Student: The target is a DUF1697 domain-containing protein from Enterococcus.

Target sequence: MRYLALFRGINVGGRNIVKMKELKELFLELGFSDVRSYIQSGNLLFSSDQAISEFSETVTAAFTERFGFSVPIIYRTKDELFSLIENLPFTAEEILEAEMEETNVEHLYVYFSSSEMVPQELSEIGERAIVKSKDIYYLTDRSIRFSKLTPKLNKLTDELTARNWKTVIKLAALLKE

Starting binder: LIAEGEASLDRQDARNQGLIGLVKDPSVDPDERERAQTELTAGRRDYHDGEIAFAKMLRALDEADRQ

Computed backbone of the complex, before any changes:
Amino acid sequence: MRYLALFRGINVGGRNIVKMKELKELFLELGFSDVRSYIQSGNLLFSSDQAISEFSETVTAAFTERFGFSVPIIYRTKDELFSLIENLPFTAEEILEAEMEETNVEHLYVYFSSSEMVPQELSEIGERAIVKSKDIYYLTDRSIRFSKLTPKLNKLTDELTARNWKTVIKLAALLKE
Amino acid sequence: LIAEGEASLDRQDARNQGLIGLVKDPSVDPDERERAQTELTAGRRDYHDGEIAFAKMLRALDEADRQ
Repeated sequence: MRYLALFRGINVGGRNIVKMKELKELFLELGFSDVRSYIQSGNLLFSSDQAISEFSETVTAAFTERFGFSVPIIYRTKDELFSLIENLPFTAEEILEAEMEETNVEHLYVYFSSSEMVPQELSEIGERAIVKSKDIYYLTDRSIRFSKLTPKLNKLTDELTARNWKTVIKLAALLKE
Repeated sequence: LIAEGEASLDRQDARNQGLIGLVKDPSVDPDERERAQTELTAGRRDYHDGEIAFAKMLRALDEADRQ
């Protein structure tokens, strides 16, 4: 089975420094195959015949031992990522409207969770979030750095990590390769 | 197909970035900036539609490989 692992908060602001080469080596040492990384934000692709419940604790323990700190790690299968993309709830018109406010930032994100959440919609001025299962689709007219929704989203579940939509599409392509 | 789809998205993104440059350049003629804005809006729609089509193609390729 092909998996995506999303690490939360590595290589940010000079903190939690992880060389992607070392992270890939760790996964190979743990018996995963076809290990690939994409960019410095902690996107790993790998293959295993095990279910997430069978390896997740081992990966967390090994990561902490190797790097000296722990971060949340969120997993998706290839099929889950394909379904996530197909289930995008925003129309092209809604996305274009958000993009007209500021042209130099990303406007569309996914927050990933390991836990199911209650389906719901949340909004603030210039921001919308739609919760579907383990995924939160987030649309903003300005930089995510200034989000008023993110603190509220973090209360819905224990751990979230965000990726912009371009990264999500690229990860799907890499998972299919 | 995957490489071709990625290249198509990259070309549209590059066109959109060039248009953003025109929209933001105060030395560009106002009529040219307006045309660039209209083209940018259309190019962003094309990019978004292309991403969805690309993702559907990825799923279709995966389903074909399983059969």

Tutor: All structures and binding outcomes here are computational predictions, and none has been measured.

Student: What does mutating the binder's alanine 64 to arginine do?

Tutor: Predicted binding is essentially unchanged. At this position on helix 2, neither side chain keeps a contact with the target, which probably explains the indifference. The starting design remains the current lead.

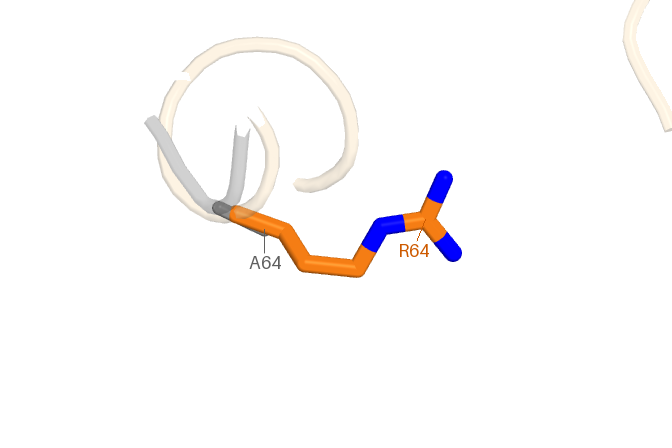
Alanine 64 to arginine, with the old side chain gray and the new one orange; target residues, otherwise blue, are too distant to appear. The close-ups each come from a single predicted structure, whose polar contacts are dashed; only those that persist from model to model count as bonds in the text.

Student: And glutamate 6 to leucine, on helix 1?

Tutor: That is predicted to boost binding. Glu6 forms a salt bridge with the target's Lys170 but also sits near its negatively charged Glu177. Leucine instead rests against target Lys170 and Ala173. Nonpolar contact and relief from repulsion seem to outweigh the lost bridge. This candidate becomes the current lead.

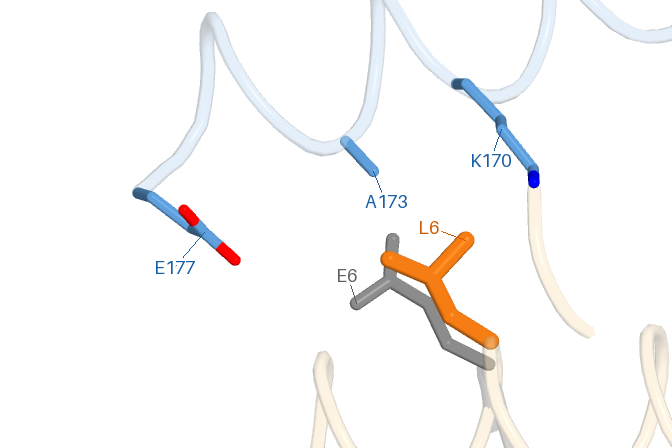
Glutamate 6 to leucine, beside target Lys170, Ala173 and Glu177.

Student: How about leucine 58 to tryptophan, on helix 2?

Tutor: The predicted effect is strongly negative. Leu58 nestles among the target's Phe82, Ala172, Ala173 and Lys176. Tryptophan has the same neighbours, but contacts shift farther along the helix, where binder Arg44 and His48 lose hydrogen bonds to target Thr103 and Glu99, respectively, and find other partners. The bulky ring may displace the helix. Leu58 stays.

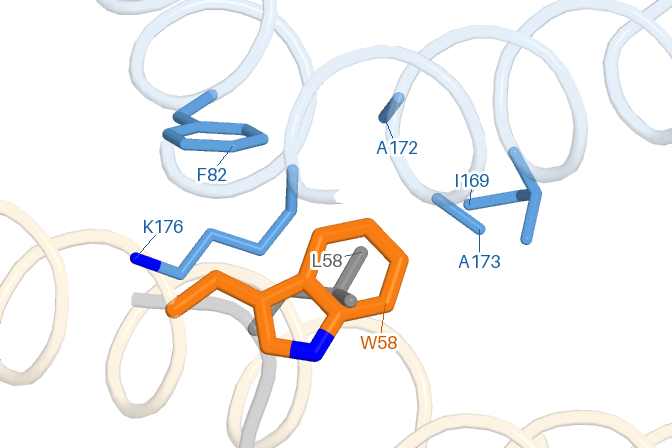
Leucine 58 to tryptophan, among target Phe82, Ile169, Ala172, Ala173 and Lys176.

Student: What happens with aspartate 65 to threonine?

Tutor: It is predicted to diminish binding. Near the end of helix 2, Asp65 makes a salt bridge with target Lys176. Threonine still hydrogen-bonds to that lysine, but a neutral hydroxyl probably attracts it less than a carboxylate does. The current lead keeps aspartate.

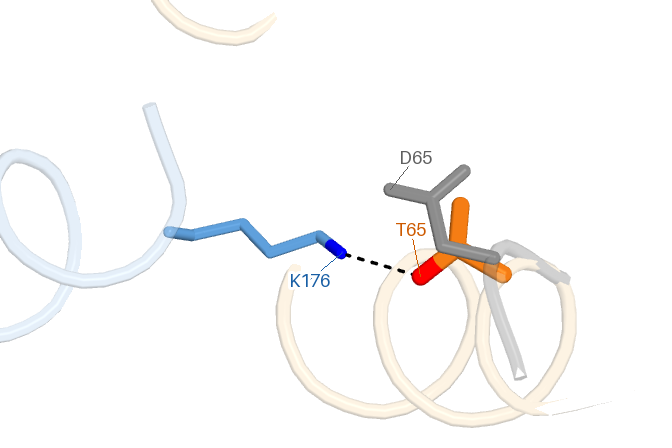
Aspartate 65 to threonine, with target Lys176.

Student: And arginine 59 to tyrosine?

Tutor: Predicted binding falls sharply. From helix 2, Arg59 forms salt bridges with the target's Asp79 and Glu86, hydrogen-bonds to its Ser83 and lies against its Phe82. This candidate cannot be placed reliably, so tyrosine's contacts are unknown, but removing a positive charge from that acidic patch is a plausible cause. Arg59 is retained.

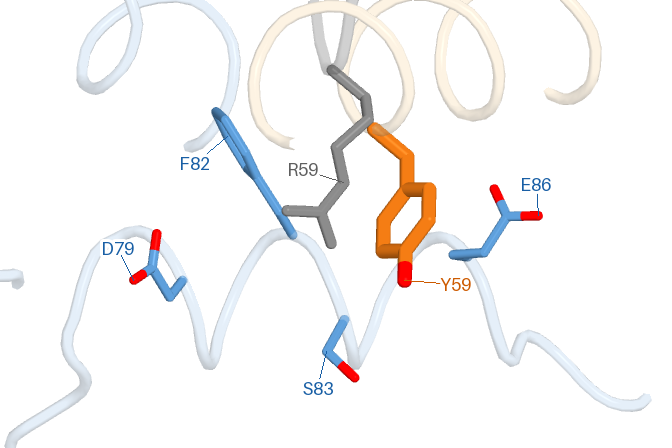
Arginine 59 to tyrosine, with target Asp79, Phe82, Ser83 and Glu86.

Student: What about histidine 48 to tyrosine together with glutamate 51 to lysine?

Tutor: The pair is predicted to diminish binding greatly. Both sit on helix 2. His48 touches target Ile95 and Leu96 and hydrogen-bonds to Glu99, whereas tyrosine touches target Leu88, Ala92 and Ile95 and bonds to the Phe90 backbone. Glu51 hydrogen-bonds to target Trp165 and contacts Ile169; lysine simply leans on both. The larger ring or the charge reversal could be responsible, but their effects cannot be separated. Neither is kept.

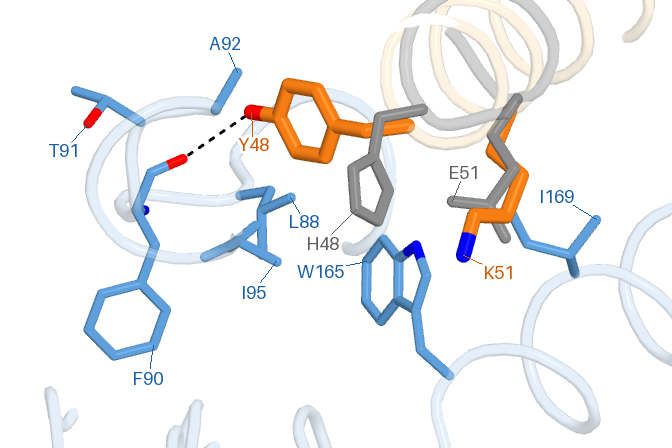
Histidine 48 to tyrosine and glutamate 51 to lysine, with target residues including Phe90, Ile95, Trp165 and Ile169.

Student: Suppose glutamine 37 goes to asparagine and leucine 61 to phenylalanine?

Tutor: The predicted effect is heavily negative, so both helix 2 mutations are dropped. Position 37 has no lasting target contact either way, and position 61 only grazes target Lys176 before and after. The contacts do not explain this loss.

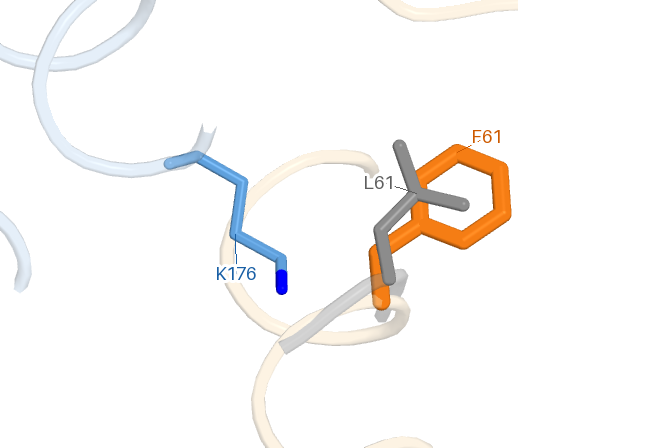
Leucine 61 to phenylalanine, near target Lys176.

Student: How do arginine 44 to leucine and arginine 59 to tryptophan fare?

Tutor: Together they are predicted to diminish binding severely. Arg44, on helix 2, forms a salt bridge with target Glu99 and hydrogen-bonds to the target backbone at Glu99 and Thr103, while Arg59 serves the acidic patch. No dependable arrangement emerges for the replacements. Losing Arg59 may be enough, given the tyrosine result, so this says little about Leu44. The current lead stands.

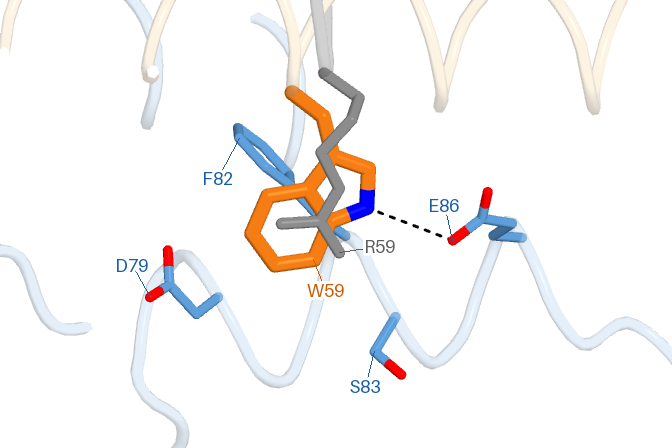
Arginine 59 to tryptophan, with target Asp79, Phe82, Ser83 and Glu86.

Student: And threonine 41 to arginine with glutamate 51 to glutamine?

Tutor: The predicted effect is positive. On helix 2, Thr41 scarcely reaches target Leu96, whereas the longer arginine lies against it and forms a salt bridge with target Glu93. Gln51 stays against target Ile169 but gives up the hydrogen bond to Trp165, suggesting that bond is dispensable. Either mutation might supply the gain, and both enter the current lead.

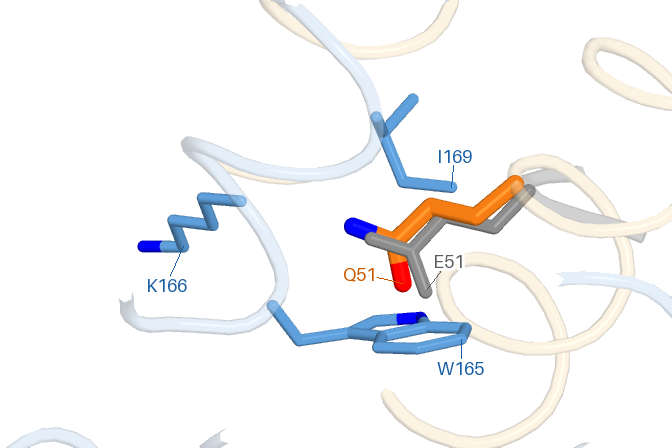
Glutamate 51 to glutamine, with target Trp165, Lys166 and Ile169.

Student: What does aspartate 62 to alanine do?

Tutor: It is predicted to diminish binding steeply. Asp62, on helix 2, forms a salt bridge with target Lys78 and touches Phe82 and Lys176, though it lies near the target's like-charged Asp79. Alanine keeps only the Lys176 contact, and binder Arg41 also loses its salt bridge. Here the charge pairing and packing appear to be worth more than relief from repulsion, so Asp62 stays.

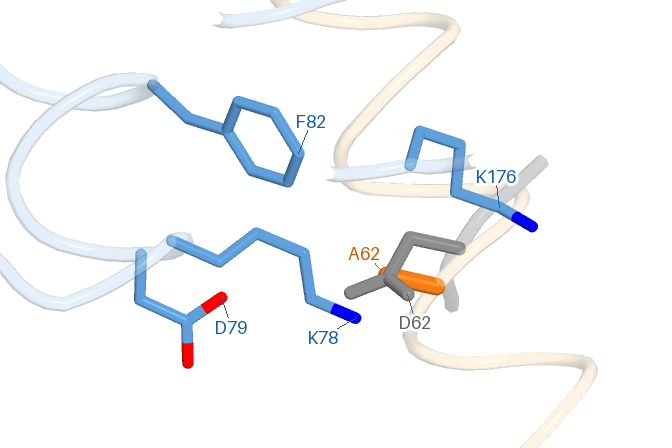
Aspartate 62 to alanine, with target Lys78, Asp79, Phe82 and Lys176.

Student: What about aspartate 13 to phenylalanine plus leucine 61 to tyrosine?

Tutor: The predicted effect is negative. On helix 1, Asp13's salt bridge with target Lys166 gives way to simple contact from the ring, and binder Tyr47 loses touch with that lysine. Position 61 still only brushes target Lys176. The lost bridge is a plausible cause, but an aromatic residue at 61 may contribute too. Neither mutation is carried forward.

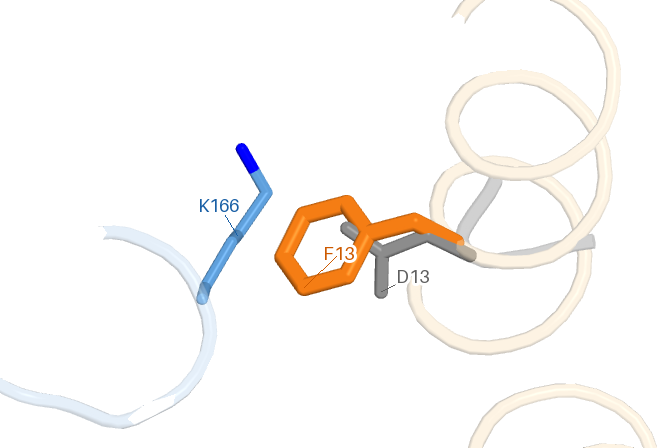
Aspartate 13 to phenylalanine, beside target Lys166.

Student: And isoleucine 52 to tyrosine?

Tutor: The predicted effect is roughly neutral. Ile52, on helix 2, just skims target Leu88 and Trp165, and tyrosine holds no persistent contact, so little seems to be at stake. The current lead keeps isoleucine.

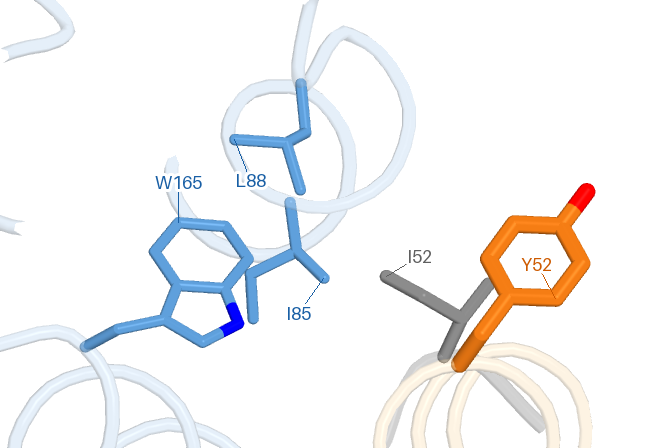
Isoleucine 52 to tyrosine, near target Ile85, Leu88 and Trp165.

Student: What comes of isoleucine 2 to valine with alanine 55 to leucine?

Tutor: This candidate is predicted to diminish binding. At the start of helix 1, Ile2 touches target Lys176 and Glu177, while the shorter valine touches Ala173 and Glu177. On helix 2, both alanine and leucine at 55 meet target Ile85. Altered packing at 2 or crowding at 55 is possible, but the contacts do not settle it. Both mutations are set aside.

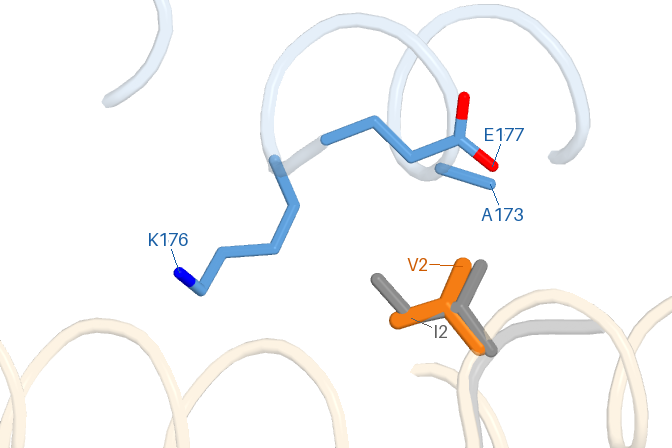
Isoleucine 2 to valine, with target Ala173, Lys176 and Glu177.

Student: How about leucine 58 to tyrosine?

Tutor: Predicted binding drops a long way, and the binder's placement is too uncertain to assign new contacts. Taken with tryptophan, this suggests that the site formed by target Phe82, Ala172, Ala173 and Lys176 suits a compact aliphatic side chain better than a large aromatic one. Leu58 remains.

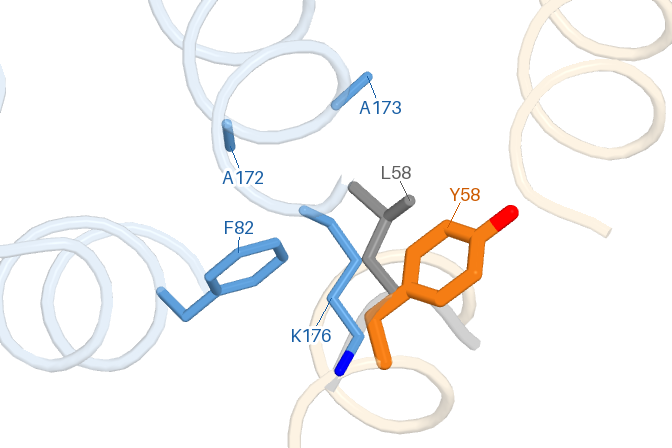
Leucine 58 to tyrosine, with target Phe82, Ala172, Ala173 and Lys176.

Student: And arginine 44 to methionine?

Tutor: That mutation is predicted to boost binding, and it joins the current lead. Arginine's salt bridge and backbone hydrogen bond with target Glu99 are exchanged for methionine's contacts with target Ile95 and Leu96. A flexible, nonpolar chain plausibly suits those hydrophobic residues. Other contacts shift as well: binder Gln17 now hydrogen-bonds to Glu99, binder Ile20 moves from target Thr103 to Leu96, and binder Arg41 loses its salt bridge. The gain may partly reflect this resettling.

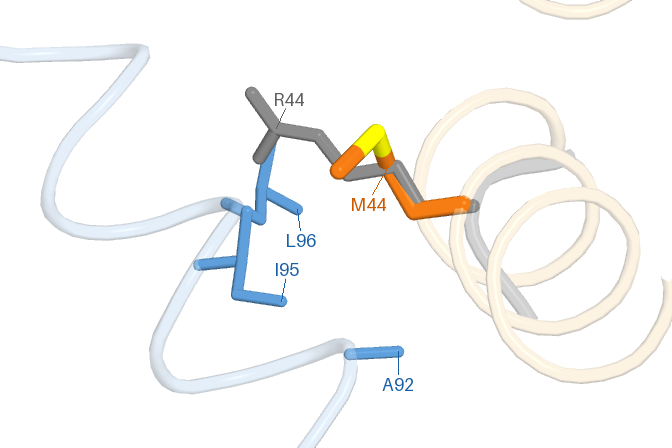
Arginine 44 to methionine, with the old binder overlaid on the new pose beside target Ala92, Ile95 and Leu96.

Student: Which design comes out best overall?

Tutor: That one, combining glutamate 6 to leucine, threonine 41 to arginine, arginine 44 to methionine and glutamate 51 to glutamine. It is predicted to bind far better than the start, and its interface is modelled with confidence.

Its sequence is: LIAEGLASLDRQDARNQGLIGLVKDPSVDPDERERAQTELRAGMRDYHDGQIAFAKMLRALDEADRQ

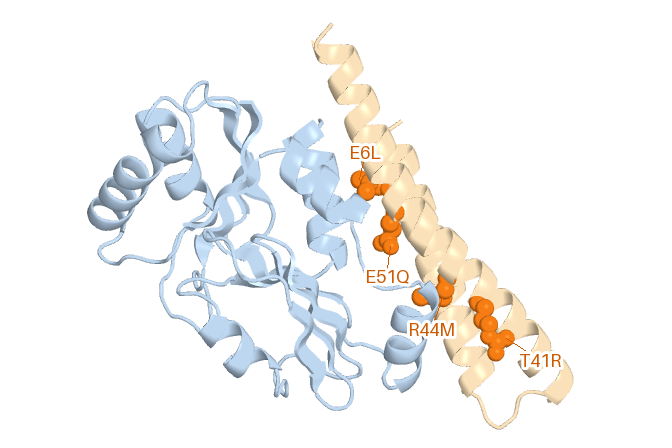
The whole final complex, with the target pale blue, the binder pale orange and side chains that differ from the start as orange spheres.

Student: So what does this target want from a binder?

Tutor: The predictions favor moderately sized nonpolar side chains on its hydrophobic patches: Leu6 against target Ala173, Met44 against target Ile95 and Leu96, and Leu58 beside target Phe82 and Ala172. Binder Phe54 also covers target Ile169 and Ala173, though no candidate varies it. Arg41 and Gln51 are supported only as a pair.

Alongside this packing, the predictions favor complementary charges: Arg59 for the target's Asp79 and Glu86, Asp62 for its Lys78, Asp65 for its Lys176 and, less certainly, Asp13 for its Lys166. They argue against large aromatics at binder positions 58 and 59, and against neutralizing those aspartates. Still, a salt bridge is not automatically worth keeping: at binder positions 6 and 44, the predictions favor trading it for nonpolar contact.